# Shaping a minibinder around a histidine of a halobacterial protein

A histidine sits in a helical stretch of the target, with acidic side chains close by and an arginine two turns along. It belongs to UPF0200 protein SAMN04488063_0265 from Halobacteria, and the design facing it is an 81-residue minibinder.

Target sequence: MKVIGTVGLPGSGKGEAAAVAREEGVPVVTMGDVIREECRKRGLDPAEHHGEIATALREEDGPEAIAERSIPLVEEKLEVADVVLVDGLRSGVELECFEMAFGDEFVLASIEAPFEVRAERLLDRARDDSDSDREALKDREKRELGFGMGEAMDRADVRIENTDTLERFREQVSVLLREGPDGLQTTREVRE

Starting binder: MKKIKTAEDAQEFMIERFLKILKKIDPKLVEEAKDFLEDFLPDDGDLFVIQVANEFKLSDEQYEILKKEMKKFVKEYEKKQ

Every structure and outcome here is a computed prediction, not a measurement.

At the start, the binder's first helix runs past that histidine, target His50. Its second helix lies by target Arg36 and Arg90, the following loop reaches target Arg140, and its third helix approaches target Leu122. Each variant changes the best design so far.

## The first two helices and the adjoining loop

What happens with Lys23Gln, Leu37Asp and Asp43Arg together? Binder Lys23 forms a salt bridge with target Asp45, the Leu37 backbone hydrogen-bonds to target Arg90, and Asp43 pairs with target Arg140.

Result: The variant ranks worse and is set aside. It cannot be placed reliably on the target, so its contacts are unknown. An arginine facing target Arg140 may be repelled, but any of the changes could be responsible.

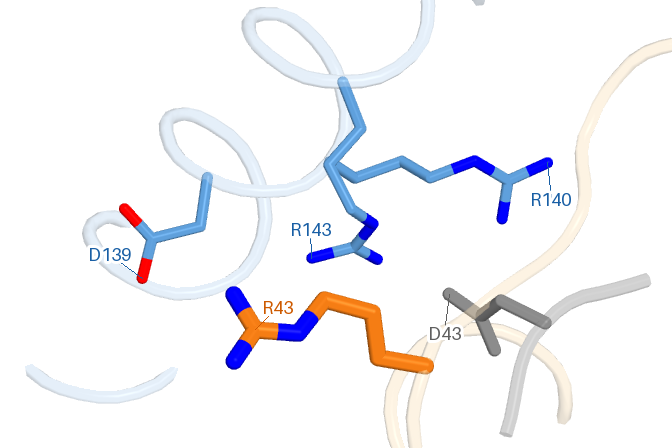
Asp43Arg, with the variant laid onto the earlier pose, shows the old side chain in gray, the new in orange, and target Asp139, Arg140 and Arg143 in blue. Each close-up shows one of several predicted models, with close polar atoms joined by dashes; the text goes by what most predictions agree on, which may be fewer bonds.

How do Glu8Gln and Lys34Gln fare? Binder Glu8 only grazes target Arg58, while Lys34 rests against target Arg36, positive beside positive.

Result: The pair is computed to be favorable and is carried forward. Gln8 lies against target Arg58 and hydrogen-bonds to it, and Gln34 hydrogen-bonds to target Arg36 and His50. Replacing a repelling charge with an amide, which can both donate and accept hydrogen bonds, plausibly helps, though neither change is tested alone.

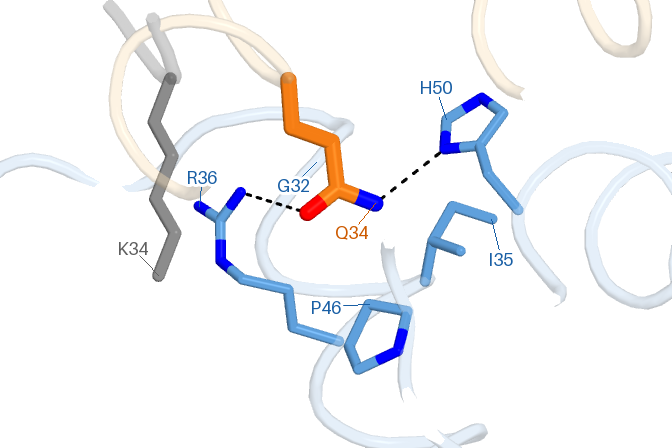
Lys34Gln is shown with target Arg36, Pro46 and His50.

What about Glu12Arg, Phe13Leu and Asp35Tyr? Binder Glu12 hydrogen-bonds to target His50 and pairs with target Arg58. Phe13 covers target Gly51, Glu52 and Thr55, while Asp35 hydrogen-bonds to target Thr30 and pairs with target Arg36.

Result: The calculation strongly disfavors this variant, and it is dropped. No dependable binding arrangement emerges. A likely cause is the removal of acids that face target arginines, with one of them reversed in charge.

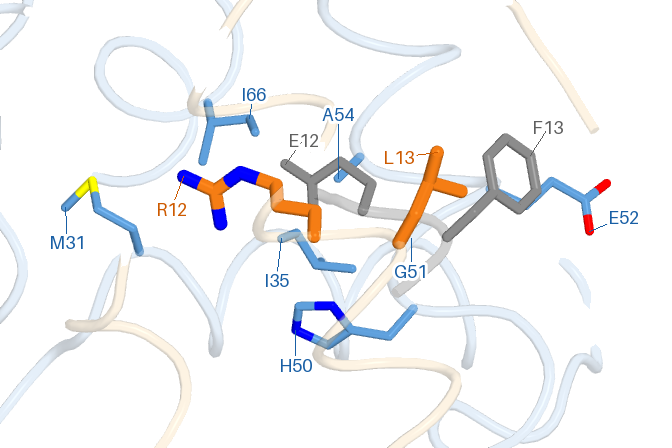
Glu12Arg and Phe13Leu appear beside target His50, Gly51, Glu52 and Ala54.

What does Glu38Met do alone? Binder Glu38, in the second helix, contacts the target only through a hydrogen bond from its own backbone to Arg90.

Result: This change is far superior by the score and joins the best design so far. Met38 nestles against target Met31, Gly32, Ile35 and His50, and binder Glu16 gains a hydrogen bond to the target His50 backbone. A flexible, nonpolar side chain probably suits this largely hydrophobic patch much more than a carboxylate, which is costly to take out of water.

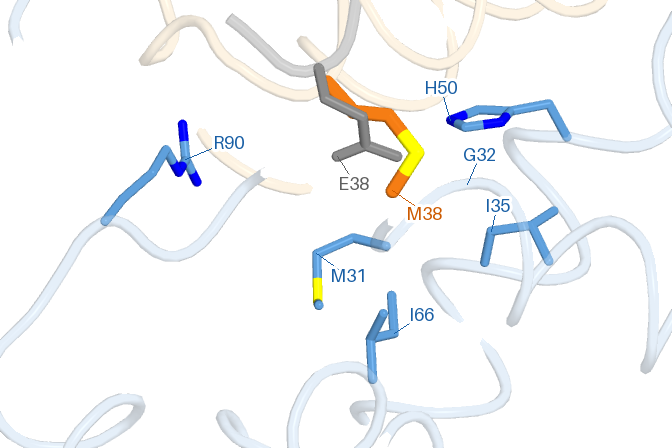
Glu38Met is drawn among target Met31, Gly32, Ile35 and His50.

## The loop and the helices around it

Where do Glu12Asp, Phe40Leu and Leu41Asn lead? Binder Glu12 engages target His50, Ala54, Thr55 and Arg58. In the loop, Phe40 touches target Pro10 and Arg140, with its backbone bonded to target Arg90, and Leu41 lies on target Arg143, Glu144 and Phe147.

Result: The variant ranks about the same and is not adopted. Asp12 keeps the salt bridge to target Arg58 but loses the His50 hydrogen bond. Leu40 still meets target Pro10, while Asn41 stays on target Glu144 and Phe147 and hydrogen-bonds to Arg90. Each replacement seems to do much of the old job.

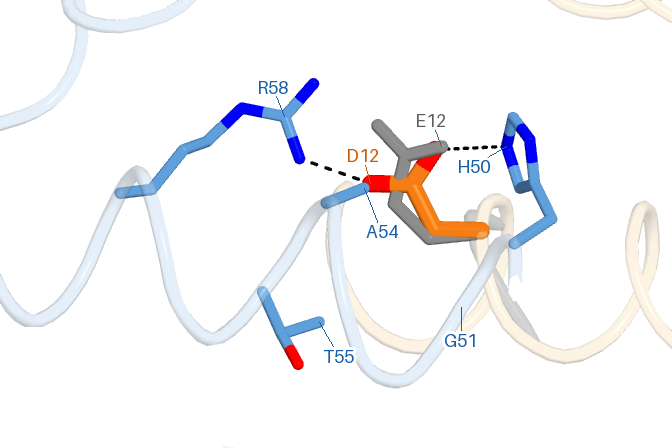
Glu12Asp is shown near target His50, Ala54, Thr55 and Arg58.

And Phe40Leu by itself? It removes the binder's aromatic ring from beside target Pro10 and Arg140.

Result: The change is computed to be roughly neutral, so Phe40 stays. Leucine loses touch with target Arg140 but retains Pro10 and the backbone hydrogen bond to Arg90, suggesting that the ring is dispensable.

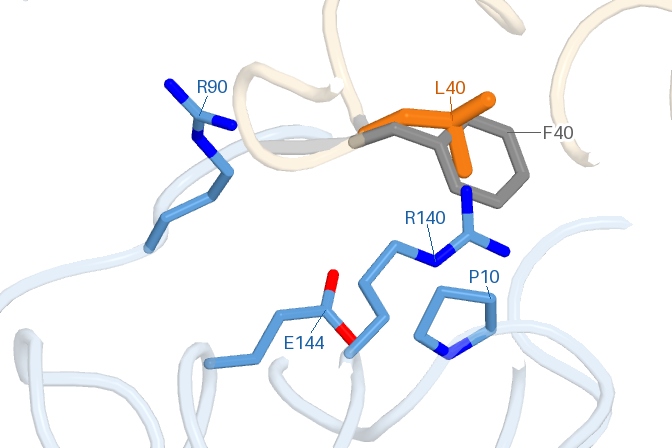
Phe40Leu appears with target Pro10, Arg90 and Arg140.

What follows from Lys20Phe, Lys23Leu and Leu47Ile? Binder Lys20 leans on target Glu48, Lys23 forms salt bridges with target Asp45 and Glu48, and Leu47, in the third helix, touches target Ala136 and Arg140.

Result: This combination ranks far worse and is discarded. The prediction gives no trustworthy placement. Hydrophobic side chains probably serve the acidic patch less well than lysines, although the altered branching at binder position 47 could also matter.

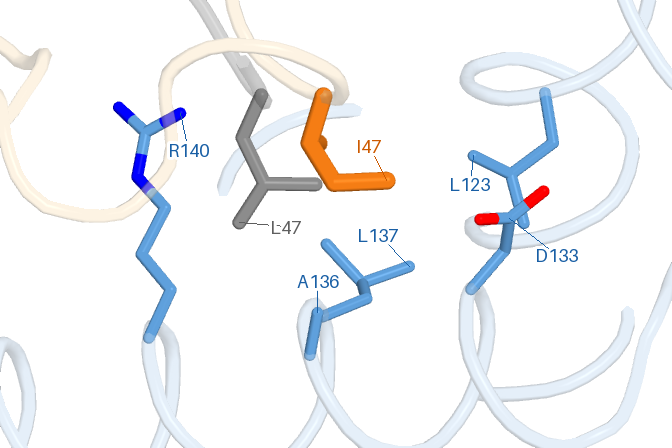
Leu47Ile is drawn near target Ala136, Leu137 and Arg140.

How does the loop respond to Leu41Phe and Asp43Gly? Binder Leu41 sits against target Arg143, Glu144 and Phe147, and Asp43 forms salt bridges with target Arg140 and Arg143.

Result: The pair is computed to be highly unfavorable, and neither change is kept. Phe41 reaches target Arg90, Glu144 and Phe147, but Gly43 hardly meets the target, and the first helix loses contact with target Thr55. Lost salt bridges and a floppier loop may be to blame, as may the bulkier ring.

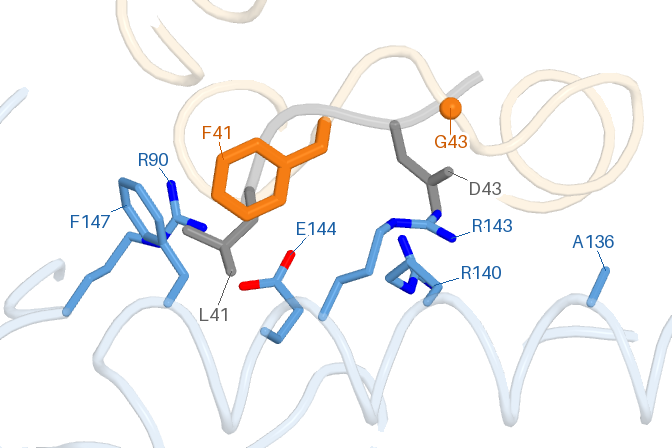
Leu41Phe and Asp43Gly are shown with target Arg140, Arg143, Glu144 and Phe147.

What should we expect of Phe13Tyr, Gln34Met and Leu41Gly? Binder Phe13 lies over target Gly51, Glu52 and Thr55, Gln34 hydrogen-bonds to target Arg36 and His50, and Leu41 rests on the target helix bearing Phe147.

Result: Far inferior by the score, the variant is left behind. Neither Tyr13 nor Gly41 holds a stable contact. Met34 touches target Ile35, Arg36, Pro46 and His50 without the former hydrogen bonds. The cost may be spread over all three positions.

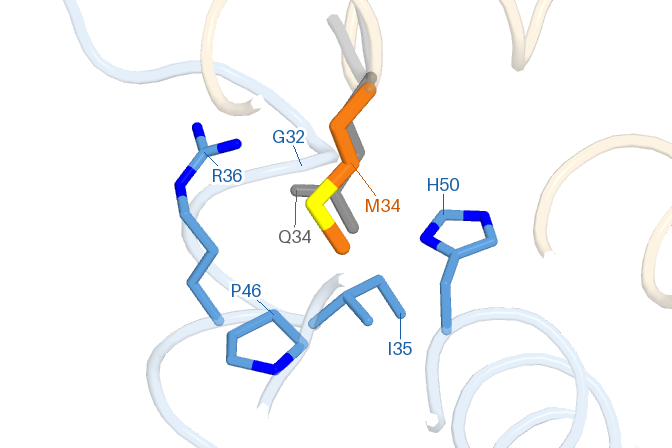
Gln34Met appears among target Ile35, Arg36, Pro46 and His50.

What comes of Glu12Asp, Glu31Asp and Pro42Ser? Binder Glu12 bonds to target His50 and Arg58. Glu31 pairs with target Arg36 but lies near the like-charged target Asp33, and Pro42 just brushes target Arg143.

Result: The calculation favors the variant, which becomes the best design so far. Asp12 keeps its bonds to target His50 and Arg58. Asp31 trades its salt bridge for a backbone hydrogen bond to target Arg36 and no longer crowds target Asp33, while Ser42 settles against target Arg140. Binder Asp9 also gains bonds to target Thr55 and Arg58. Reduced repulsion or a more adaptable loop could explain the gain, but no change is isolated.

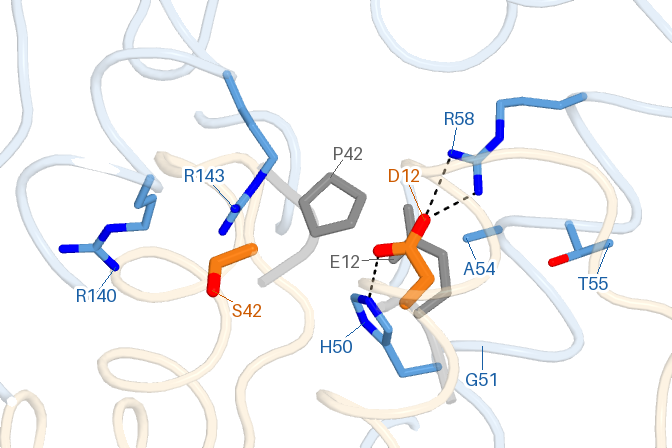
Glu12Asp and Pro42Ser are drawn with target His50, Arg58, Arg140 and Arg143.

## The third helix and the loop before it

Does Glu55Gln matter? Binder Glu55, in the third helix, has no lasting contact with the target.

Result: The ranking is essentially unchanged, and Glu55 remains. Glutamine finds no steady partner either, so the charge here probably matters little to the interface.

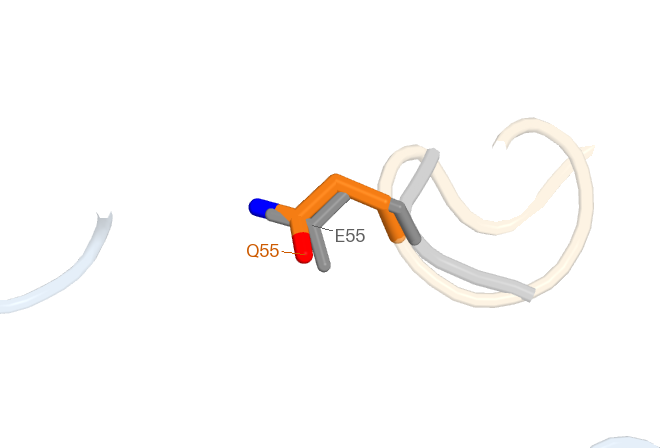
Glu55Gln is shown with no target residue close enough to draw.

How do Leu41Asn and Gln51Leu compare with what they replace? Binder Leu41 now touches target Glu144 and Phe147, with its backbone hydrogen-bonded to that glutamate, and Gln51 hydrogen-bonds to target Arg140.

Result: The variant is about level by the score and is not retained. Asn41 touches target Glu144 and bonds through its backbone to target Arg140, while Leu51 meets target Leu122. New contacts may offset those given up.

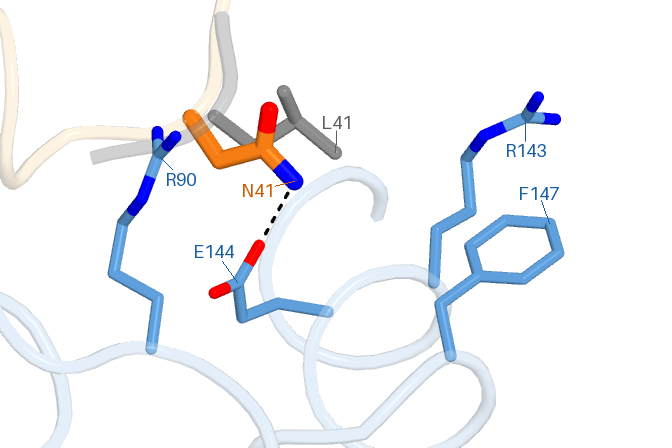
Leu41Asn appears beside target Arg143, Glu144 and Phe147.

## The histidine's surroundings and the third helix

What does reversing a charge with Glu16Lys do? Binder Glu16 lies against target Glu48, His49 and Gly51 and hydrogen-bonds to the backbone of target Gly51 and Glu52.

Result: The change is strongly disfavored by the calculation, and Glu16 stays. Lys16 forms a salt bridge with target Glu48, but the binder shifts, and its Gln8 and Asp9 lose hydrogen bonds to target Arg58 and Thr55. Glutamate probably anchors the helix by accepting hydrogen bonds from backbone NH groups, which a lysine side chain cannot do.

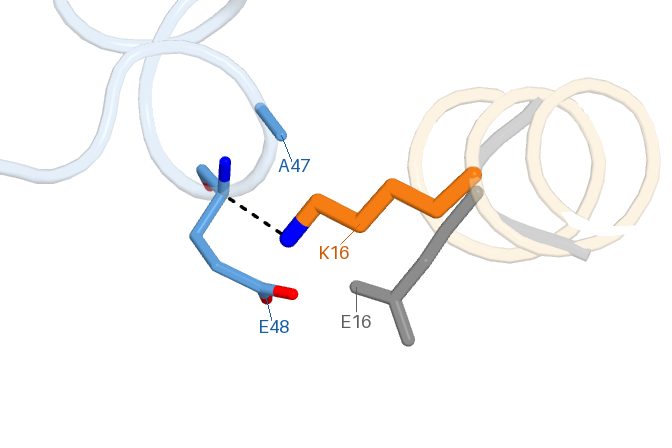
Glu16Lys is shown near target Ala47 and Glu48, with the old binder laid onto the new pose.

What if Gln51Leu comes alone? The binder gives up the amide that hydrogen-bonds to target Arg140.

Result: The calculation shows no real preference, so Gln51 is retained. Leu51 again rests on target Leu122, apparently exchanging a polar contact for a hydrophobic one of similar worth.

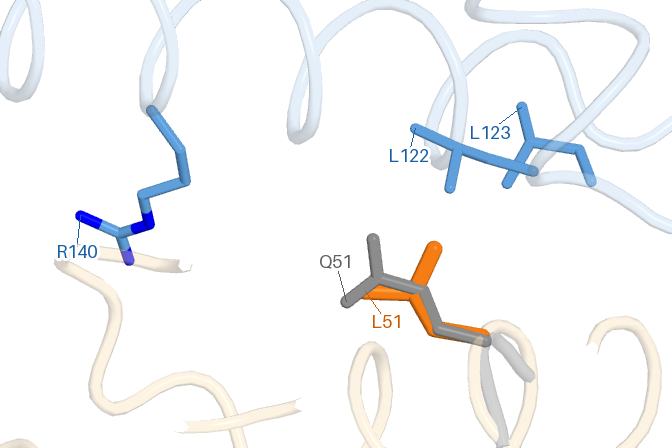
Gln51Leu is drawn with target Leu122, Leu123 and Arg140.

How do Lys23Asn, Gln34Tyr and Gln51Trp turn out? Binder Lys23 pairs with target Asp45 and Glu48, Gln34 hydrogen-bonds to target Arg36 and His50, and Gln51 to target Arg140.

Result: The variant ranks far worse and is rejected. Asn23 has only a hydrogen bond to target Glu48. Tyr34 lies against target Gly32, Ile35 and His50, and Trp51 against target Leu122 and Leu137, while binder Asp12 loses its hold on target His50. The added aromatic surface seemingly cannot repay the lost polar interactions, though each change's share is unknown.

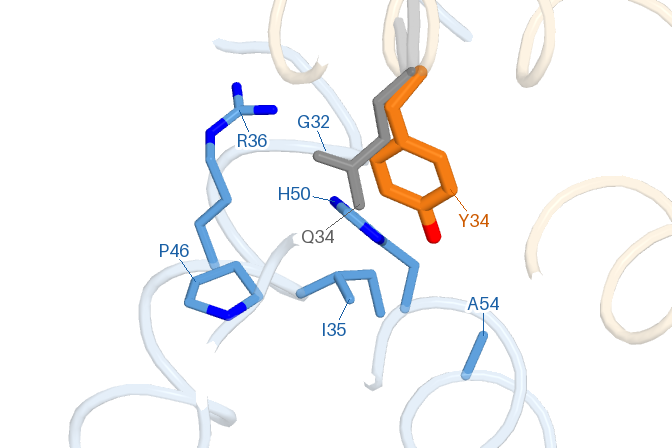
Gln34Tyr appears among target Gly32, Ile35, Arg36 and His50.

## The whole interface

The best design overall carries Glu8Gln, Glu12Asp, Glu31Asp, Lys34Gln, Glu38Met and Pro42Ser. It ranks far better than the start, and its interface is predicted with confidence.

Final binder: MKKIKTAQDAQDFMIERFLKILKKIDPKLVDEAQDFLMDFLSDDGDLFVIQVANEFKLSDEQYEILKKEMKKFVKEYEKKQ

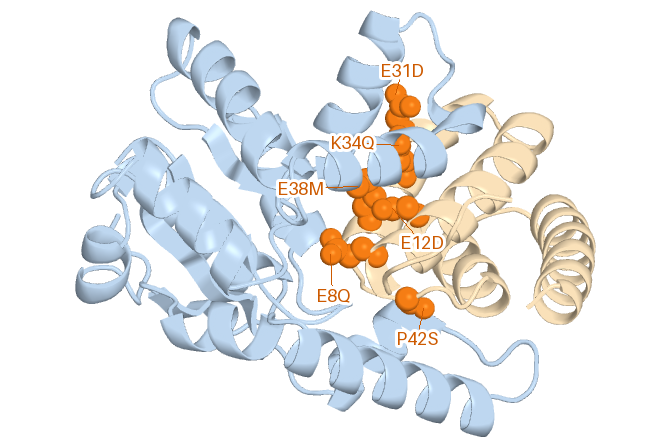
The final complex shows the target in pale blue and the binder in pale orange, with side chains that differ from the start as orange spheres.

What, then, does this target want from a binder? The predictions favor hydrophobic packing beside target His50, surrounded by matched polar groups. The clearest evidence comes from single changes: methionine at binder position 38, against target Met31 and Ile35, and glutamate at position 16, against the backbone of target Gly51 and Glu52.

With less certainty, because the changes come in groups, the predictions favor glutamines at binder positions 8 and 34, lysine at 23 by target Asp45 and Glu48, and acids at 12, 35 and 43 facing target arginines. Binder Asp31 and Ser42 also belong to a favored combination. There appears to be latitude for leucine at 40 or 51, asparagine at 41 and glutamine at 55.

The calculations argue against lysine at binder position 16, and against combinations that remove charges paired with the target, replace Gln34 with methionine or tyrosine, or put glycine or phenylalanine at 41. Added hydrophobic surface is favored where it replaces a charge with no partner, while variants that give up several salt bridges for it are predicted to fare poorly.